# Substitutions in a minibinder against CheY

The target was CheY, the two-component chemotaxis response regulator from Anaerosolibacter.

Target sequence: MENRDVIIVNDSKFETRILKDILFKLGMNPLISDEYMILRDIKHHRPFMVIVNYILEDSTGDRIIEEIKRKAPKTVCILSSSNLLLMKDFSSSPIDQIMKTPITIDKMKEILKGYLPKKNNQCIKCGKIIQDDFNICPYCGTQLKIRA

Starting minibinder: NPFRGFNLAMEVGRFVINAALKRDAQGREYIVMKVYRQDGDGNLTPLKIYRVPNSEEADRVLDYYEAQ

This is the structural model for those sequences.
């Protein structure tokens, strides 16, 4: 199965729990890190995506993403914020996308589907994101292809 | 949409907190946090409802119940 590791870097316990729950429900493997451990955790886990909050205790998320991209340039880096941020204000940063929090499950689904490497769909029963070529959901066992 | 934003049950010490994102009549988002005490059998007794404007205030509610 393709890489589904997503690391979360956010000082808010509440936002972290929301993201973890949403990602898990969509079929991702959410992992929790912080601004001090993120470079070690990226080396160890090699995630496909990192979601980094803009406001952190000692730094900002755009600065953290610069460090991440130097070590792992293919890793998708999402900047999250409870405030409205504009990509034009980060034009020199290697940020792939900005995400406003709290995020809905539907919006998180659209973000994930845009970066997953294989064509994918959502299981009609359990809601997890799965590859389009599956006949049976690998998570819940539901038959996905109709035989007339 | 399965959550109208989100709907999350969190275990916080001896408490369970259900959090949901809501929208008021003016379209402003806020968070409703319903706090329950969980006993040894898993039964939930409602304690309090918070309506907070953002995640910073929601974190303060979480911190309070973690400290109890």
């Amino acid at each position: 199965m393709e890489n589904r590791d997503v690391i979360i870097v956010n000082d808010s316990k509440f936002e972290t729990r929301i993201l973890k729950d949403i990602l898990f429900k969509l079929g991702m493997n959410p992992l929790i890190s912080d601004e001090y451990m993120i470079l070690r955790d990226i080396k160890h886990h090699r995630p496909f995506m990192v979601i980094v909050n803009y406001i952190l205790e000692d730094s900002t998320g755009d600065r953290i993403i610069e460090e991440i991209k130097r070590k792992a340039p293919k890793t998708v880096c999402i900047l999250s914020s409870s405030n409205l941020l504009l990509m034009k204000d980060f034009s020199s940063s290697p940020i792939d996308q900005i995400m406003k929090t709290p995020i809905t499950i539907d919006k998180m689904k659209e973000i994930l589907k845009g970066y997953l490497p294989k064509k994918n769909n959502q299981c009609i029963k359990c809601g997890k994101i799965i590859q389009d070529d599956f006949n049976i959901c690998p998570y819940c066992g539901t038959q996905l292809k109709i035989r007339a | 949409n399965p959550f109208r934003g989100f709907n999350l049950a969190m275990e916080v010490g001896r408490f369970v907190i259900n959090a949901a994102l809501k929208r008021d009549a003016q379209g402003r988002e806020y968070i409703v946090m319903k706090v329950y005490r969980q006993d040894g059998d898993g039964n939930l007794t409602p304690l309090k409802i918070y309506r907070v404007p953002n995640s910073e205030e929601a974190d303060r509610v979480l911190d309070y119940y973690e400290a109890q």

Every structure and binding outcome here was a computational prediction, and none was measured in an experiment.

## 1. G5E/F6M/A19L

Our model estimated that G5E/F6M/A19L diminished binding. In the starting binder, loop residue Gly5 only grazed the target, but Phe6 lay against the target's Phe14, Ile18 and Pro102, and Ala19 on strand 2 also met Phe14. The variant could not be placed reliably. Reshaping that hydrophobic contact may have been the cause, though we could not single out one substitution.

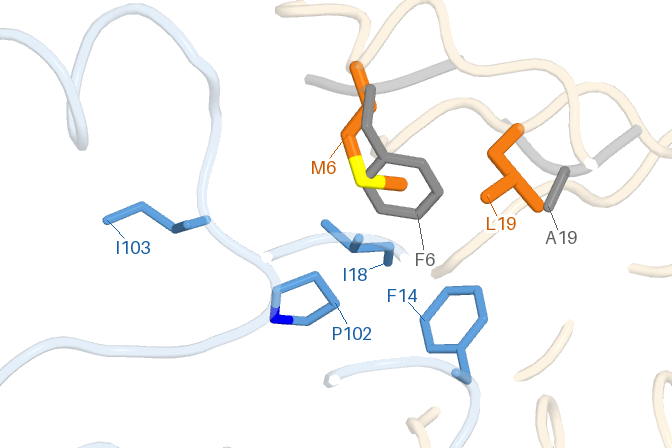
F6M and A19L near target Phe14, Ile18 and Pro102, with old side chains gray, new ones orange and target residues blue. Throughout, dashed lines are the polar contacts of just the one model drawn; the text follows the consensus of the predictions, so the two can differ.

## 2. L8F

Of the two, the starting design and the L8F variant, neither was predicted to bind better. Leu8, on the binder's first strand, touched the target's Arg17, Ile18 and Asp21. Phenylalanine kept the last two and traded Arg17 for Phe14, apparently an even exchange, so leucine stayed.

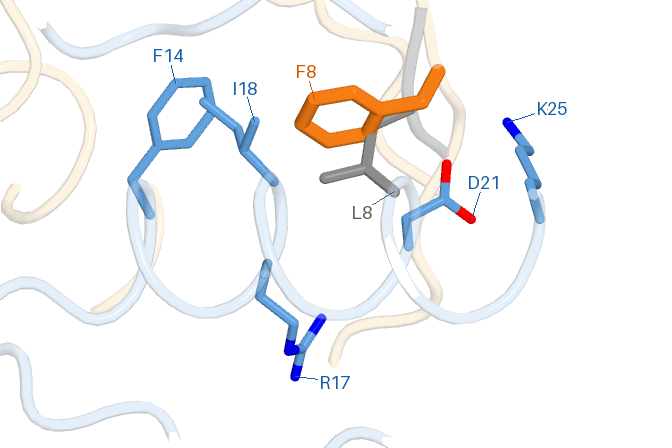
L8F beside target Phe14, Arg17, Ile18 and Asp21.

## 3. A58K

The A58K variant was a far weaker predicted binder than the starting design. Ala58, in the binder's helix, rested its methyl group against the target's Phe14. With lysine there, no dependable complex emerged, suggesting that a long, charged side chain did not fit beside that aromatic ring.

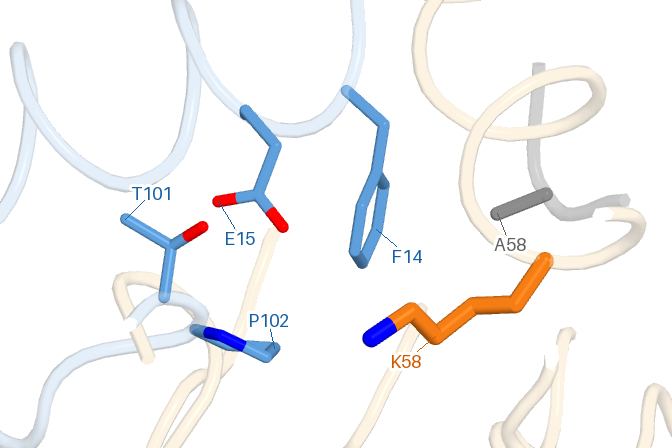
A58K laid onto the earlier pose, near target Phe14, Glu15, Thr101 and Pro102.

## 4. L8Q/I31M/A58I

Next came L8Q/I31M/A58I, and the result was modelled as a much looser binder. The binder's Leu8 had touched target Arg17, Ile18 and Asp21, while Ile31 on strand 3 and Ala58 both met target Phe14. The variant found no convincing placement. Crowding at position 58 was a plausible cause, although the polar glutamine or flexible methionine could have contributed.

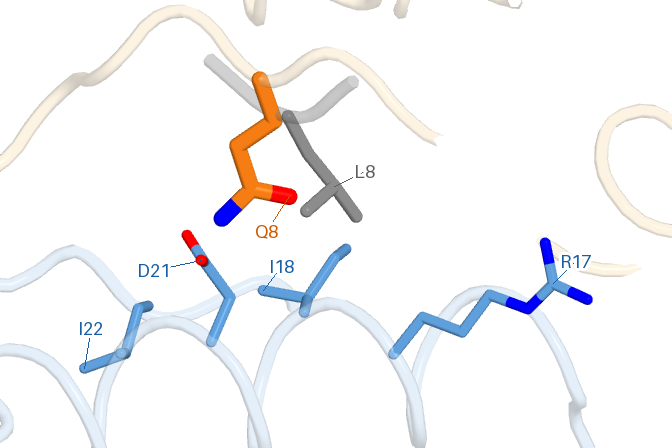
L8Q laid onto the earlier pose, near target Arg17, Ile18 and Asp21.

## 5. N1K/F6H/A19G/E66V

Taken together, N1K/F6H/A19G/E66V appeared to strongly disfavor predicted binding. The binder's terminal Asn1 had no lasting contact, but Phe6 and Ala19 helped cover target Phe14, and Glu66 in the helix formed salt bridges with target Lys13 and Arg17. Giving up both hydrophobic surface and a complementary charge may explain why no reliable complex formed.

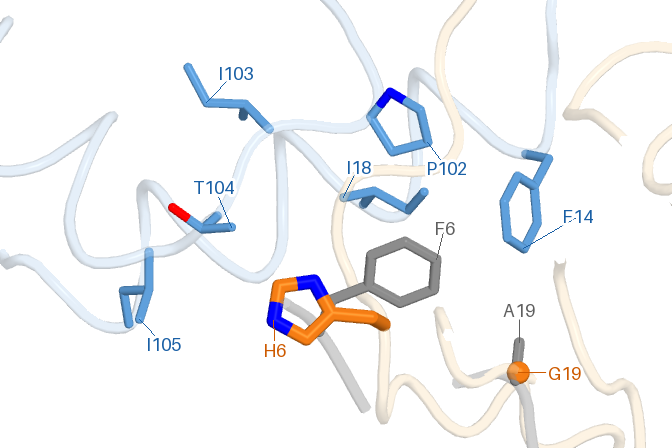
F6H and A19G laid onto the earlier pose, near target Phe14, Ile18 and Pro102.

## 6. N18T

Our model estimated that N18T left binding about the same. Neither asparagine nor threonine at this strand 2 position engaged the target. Elsewhere, the binder's Leu8 lost touch with target Arg17 at no evident cost. The starting design remained the best design so far.

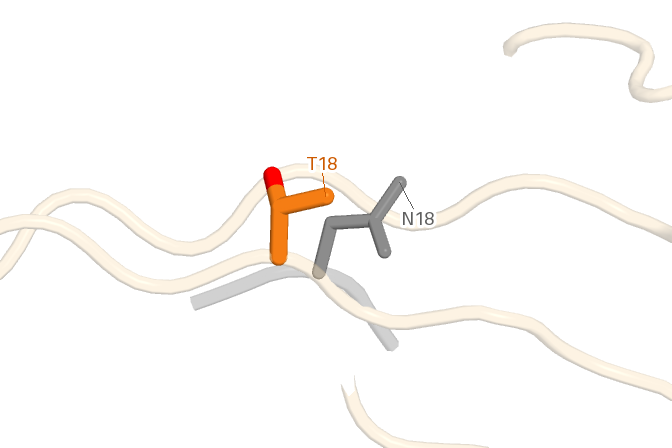
N18T, with no target residue close enough to draw.

## 7. N7H/I31A/A58L

Between the best design so far and the N7H/I31A/A58L variant, the better predicted binder was the former, by a wide margin. Asn7 on strand 1 had only brushed the target's Asp21 and Lys25, whereas Ile31 and Ala58 both leaned on target Phe14. Shrinking one and enlarging the other probably spoiled the fit around that ring, but there was no trustworthy structure to inspect.

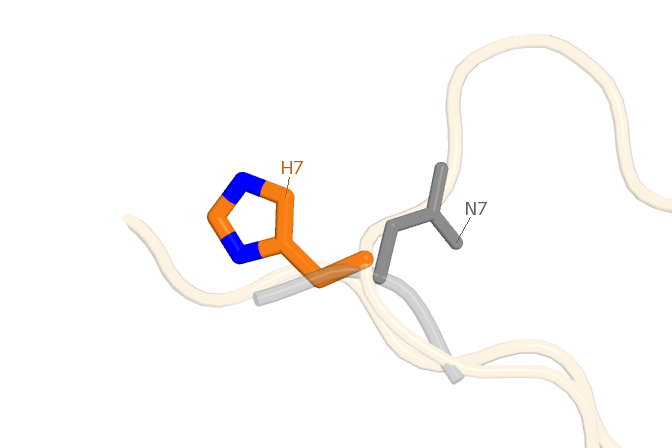
N7H laid onto the earlier pose, with no target residue close enough to draw.

## 8. R4E/E11D/I49V/E56R

The R4E/E11D/I49V/E56R variant was a stronger predicted binder than the best design so far. On strand 1, the binder's Glu11 had hardly reached target Arg17, whereas Asp11 made a backbone hydrogen bond to it. Positions 4 in the loop, 49 on strand 4 and 56 in the helix had no steady contact before or after. The new bond may have helped, but its effect was not isolated. All four substitutions were carried forward.

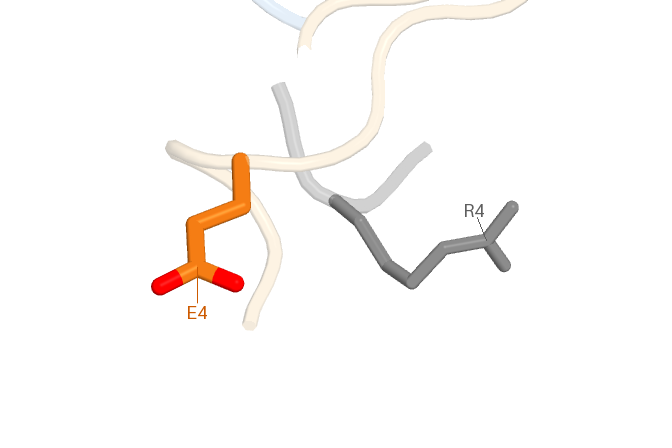
R4E, with the old binder laid onto the new pose and no target residue close enough to draw.

## 9. P2M/D11L/I31V

With P2M/D11L/I31V under evaluation, the computed result was a looser binder. Loop position 2 stayed out of contact, Leu11 lost the backbone hydrogen bond to target Arg17, and the smaller Val31 still reached target Phe14. The binder's Glu4 also came near the target's Asp106. The lost bond, a thinner hydrophobic contact or repulsion between those acids could each have mattered.

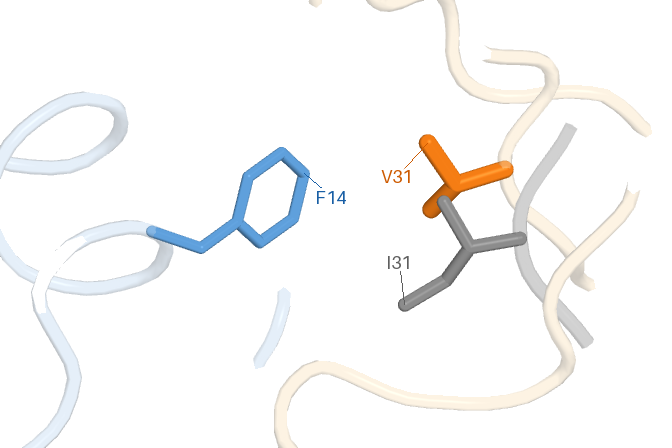
I31V beside target Phe14.

## 10. L8I/D11G/S55R/L62M

As a group, L8I/D11G/S55R/L62M appeared to weigh heavily against predicted binding. Ile8 kept its contacts with target Ile18 and Asp21, and Gly11 kept the backbone bond to target Arg17. In the helix, Arg55 replaced serine's hydrogen bond to target Glu15 with salt bridges to Glu15 and the target's own Asp11. Leu62 had touched target Lys13 and Phe14, while Met62 touched Phe14 and Arg17. These contacts did not explain so large a loss.

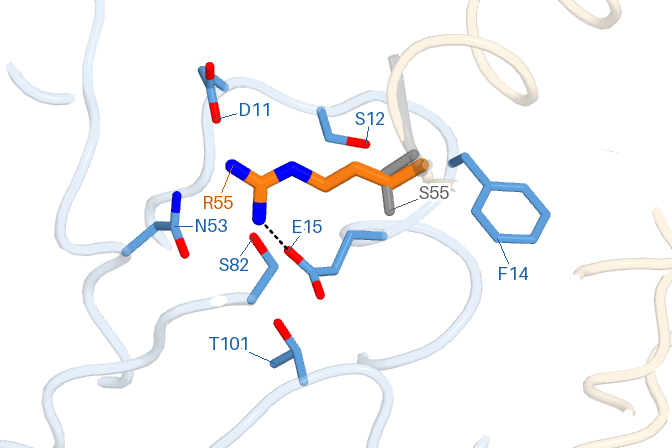
S55R among target Asp11, Ser12, Phe14 and Glu15.

## 11. S55R

Our model estimated that S55R alone diminished binding. Arginine again formed salt bridges with the target's Asp11 and Glu15 and touched its Ser12, in place of serine's close, hydrogen-bonded contact with Glu15. Why would new salt bridges not help? Perhaps accommodating a large charged group and stripping away its water cost more than they returned. The loss was smaller than in the previous variant, suggesting that the other substitutions there had added harm.

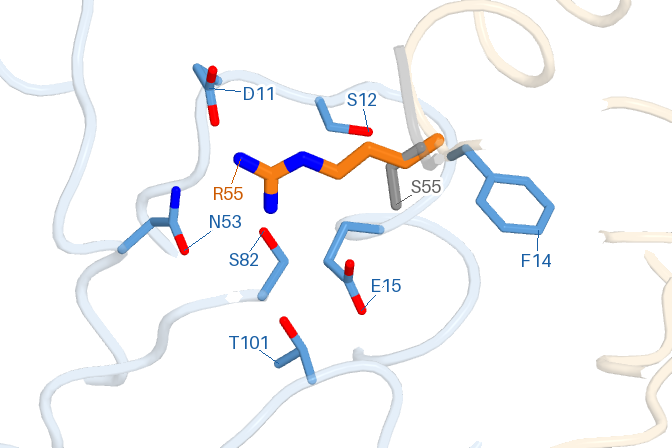
S55R near target Asp11, Ser12 and Glu15.

## 12. G13P/V16A/N18T

Of the best design so far and the G13P/V16A/N18T variant, the better predicted binder was the variant. Position 13 in a loop and positions 16 and 18 on strand 2 never held the target, yet the interface shifted. The binder's Asn7 gained a backbone hydrogen bond to target Asp21, and Leu8 reached target Phe14. Its Phe6 exchanged target Phe14 for Ile22, and its Met10 left target Phe14 and Arg17.

Proline restricts the backbone and might have repositioned the neighboring strand, but that was not tested alone. All three substitutions were kept, including the previously neutral N18T.

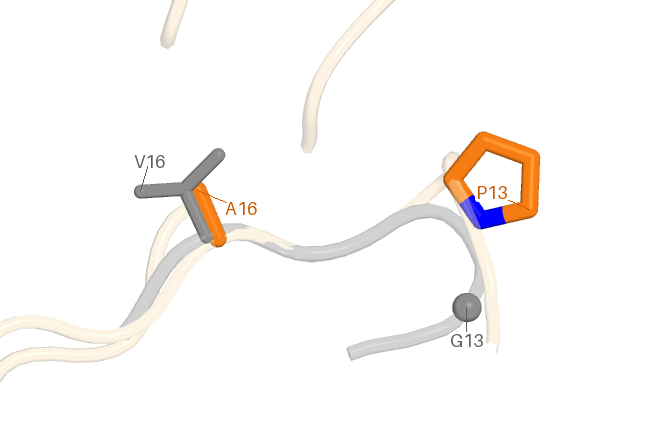
G13P and V16A, with the old binder laid onto the new pose and no target residue close enough to draw.

## 13. V12T

The V12T variant was predicted to bind more strongly than the best design so far. Neither residue at this strand 1 position made steady contact, so the effect was presumably indirect. The binder's Phe6 left target Ile18 and Ile22 and gained a backbone hydrogen bond to Lys25. Its Asn7 settled against target Ile18 and now bonded to Asp21 through its side chain instead of its backbone. Threonine, shaped like valine but polar, was carried forward.

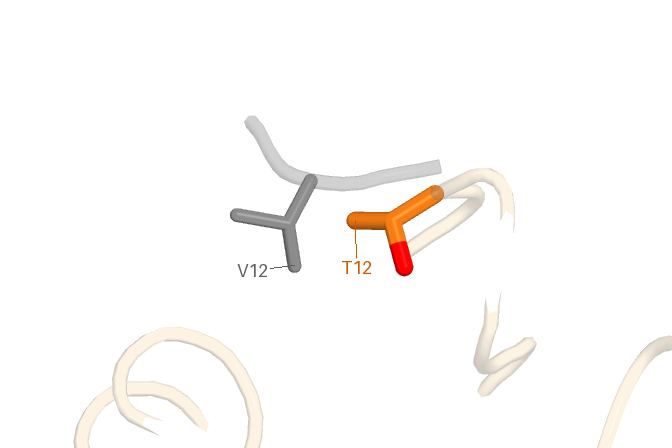
V12T, with no target residue close enough to draw.

## 14. E66M

Then it was the turn of E66M, which gave a far looser binder in the model. The binder's Glu66 had paired with the positive charges of target Lys13 and Arg17. Methionine still lay against Lys13 but could form neither salt bridge, and the contacts just gained by binder Phe6 and Asn7 disappeared too. This single substitution suggested that the negative charge helped hold the wider interface in place.

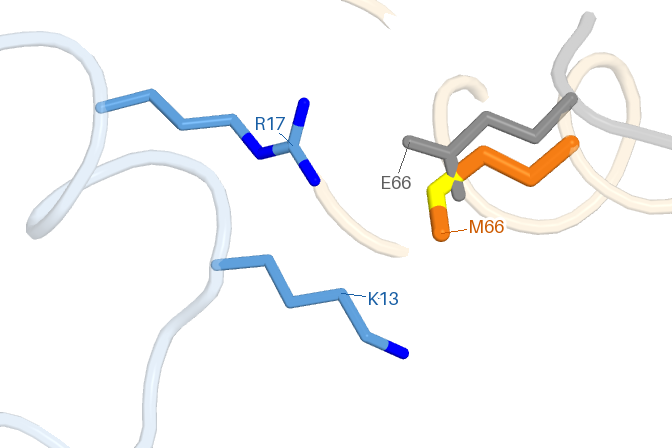
E66M beside target Lys13 and Arg17.

## 15. N7V

Taken on its own, N7V appeared to disfavor predicted binding. The binder's Asn7 had nestled against target Ile18, Asp21 and Ile22 while hydrogen bonding to Asp21. Valine kept those neighbors and added target Ile105, but its side chain could not donate a hydrogen bond. The polar interaction seemed worth more than the extra hydrophobic contact.

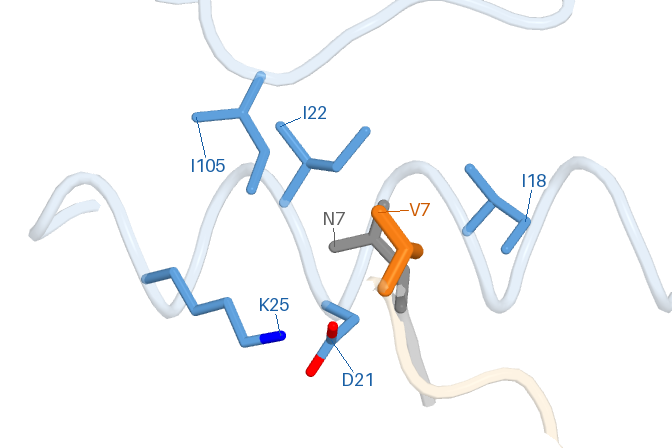
N7V among target Ile18, Asp21, Ile22 and Ile105.

## 16. A19K/A58M/E66A

Our model estimated that A19K/A58M/E66A sharply diminished binding. Two binder alanines that had sat against target Phe14 became long side chains, and the acid that paired with target Lys13 and Arg17 was removed. No reliable complex resulted, in keeping with the earlier single substitutions at positions 58 and 66. The share due to Lys19 remained unknown.

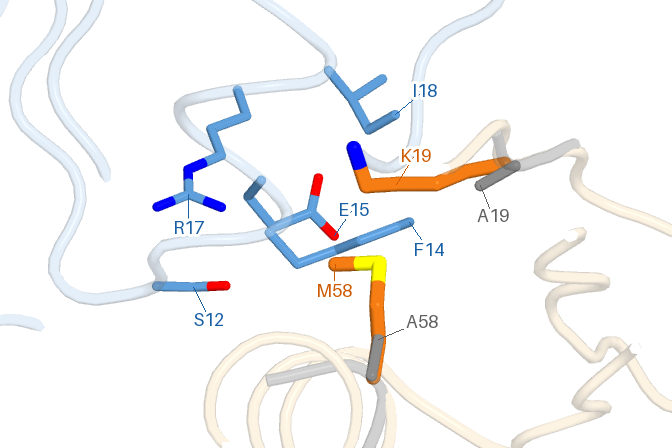
A19K and A58M laid onto the earlier pose, near target Phe14, Glu15, Arg17 and Ile18.

## 17. N7E/L47F/N54S/E66L

Set against the N7E/L47F/N54S/E66L variant, the best design so far was much the better predicted binder. Glu7 lost asparagine's hydrogen bond and only skimmed target Asp21, plausibly through charge repulsion. Leu66 touched target Lys13 but made no salt bridges. Position 47 on strand 4 and loop position 54 stayed off the interface. The binder's Phe6, Ala9 and Leu21 also let go of target Lys25, Phe14 and Pro102, respectively.

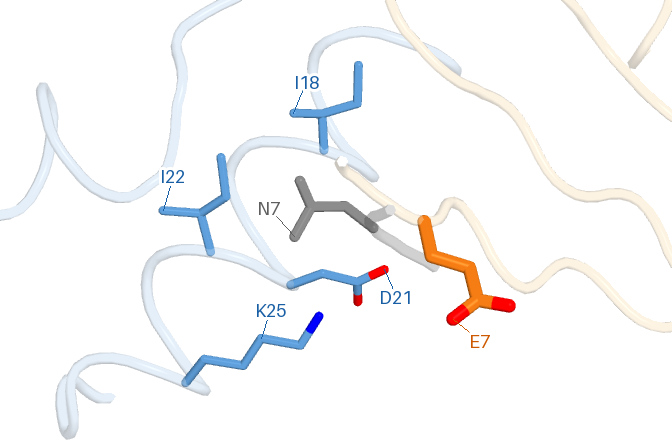
N7E near target Ile18, Asp21, Ile22 and Lys25.

## 18. A9Q/S55W/A58V/D63Y

The A9Q/S55W/A58V/D63Y variant was computed to bind far more weakly than the best design so far. Ala9 on strand 1 and Ala58 had touched target Phe14, Ser55 had bonded to target Glu15, and Asp63 in the helix had formed a salt bridge with target Lys13. Every replacement was larger, and tyrosine also removed a charge. Crowding and lost polar pairing were likely reasons that the variant could not be placed with confidence.

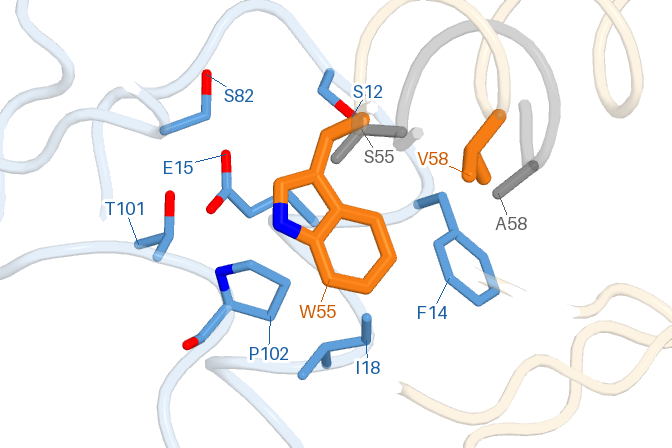
S55W and A58V near target Ser12, Phe14, Glu15 and Pro102.

## 19. L8W/A9G/D59L/L62E

Taken together, L8W/A9G/D59L/L62E appeared to strongly disfavor modelled binding. The binder's Leu8 and Ala9 had made backbone hydrogen bonds to target Asp21 and Arg17. In the helix, Asp59 had bonded to target Ser12 and the backbone of Lys13 and Phe14, while Leu62 covered those last two residues. Leucine could not replace aspartate's bonds, and glutamate put a charge into a hydrophobic contact. Either might explain the lack of a dependable complex, as might the strand substitutions.

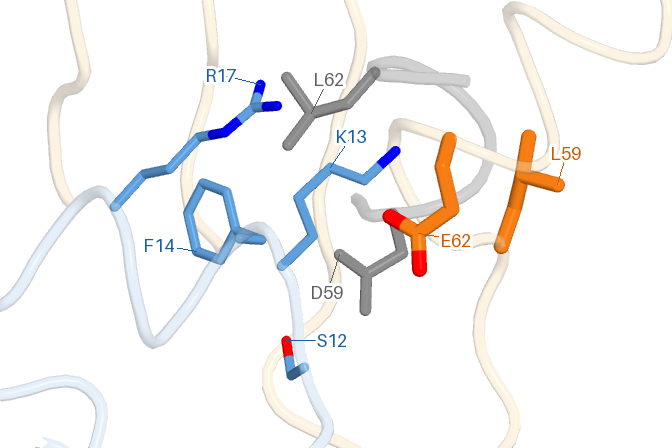
D59L and L62E laid onto the earlier pose, near target Ser12, Lys13, Phe14 and Arg17.

## What this target wanted from a binder

The best design overall was variant 13, carrying R4E/E11D/V12T/G13P/V16A/N18T/I49V/E56R. It had a confidently modelled interface and was predicted to bind far better than the start.

Final sequence: NPFEGFNLAMDTPRFAITAALKRDAQGREYIVMKVYRQDGDGNLTPLKVYRVPNSREADRVLDYYEAQ

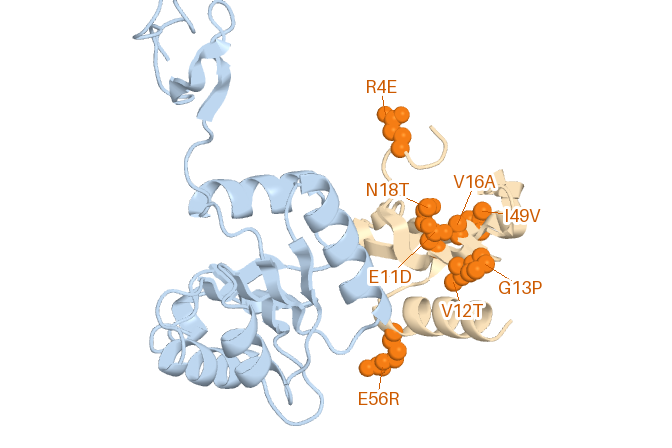
The final complex, with the target pale blue, the binder pale orange and side chains that differ from the start as orange spheres.

The predictions favored a close hydrophobic fit around the target's Phe14, built from the binder's small Ala9, Ala19 and Ala58 and its larger Ile31, Met33 and Leu62. Nearby, binder Leu21 covered target Pro102, and binder Glu29 paired with target Lys100.

Along the binder's helix, they favored acids at positions 63 and 66 facing target Lys13, with Glu66 also reaching Arg17. The small, polar Ser55 suited target Glu15, and Asp59 held target Ser12 and the adjoining backbone. Along the first strand and its preceding loop, they favored a hydrogen-bonding Asn7 against target Asp21, with backbone bonds from binder positions 6, 8 and 9 to target Lys25, Asp21 and Arg17. Single substitutions supported the choices at positions 7, 55, 58 and 66, while the rest were inferred from contacts and combined changes.

The predictions argued against enlarging Ala58, removing the charge of Glu66, putting arginine at position 55 or trading Asn7's hydrogen bond for hydrophobic contact. The predicted gains came from variants that left those side chains alone and mostly changed residues outside the interface, apparently adjusting how the first strand met the target.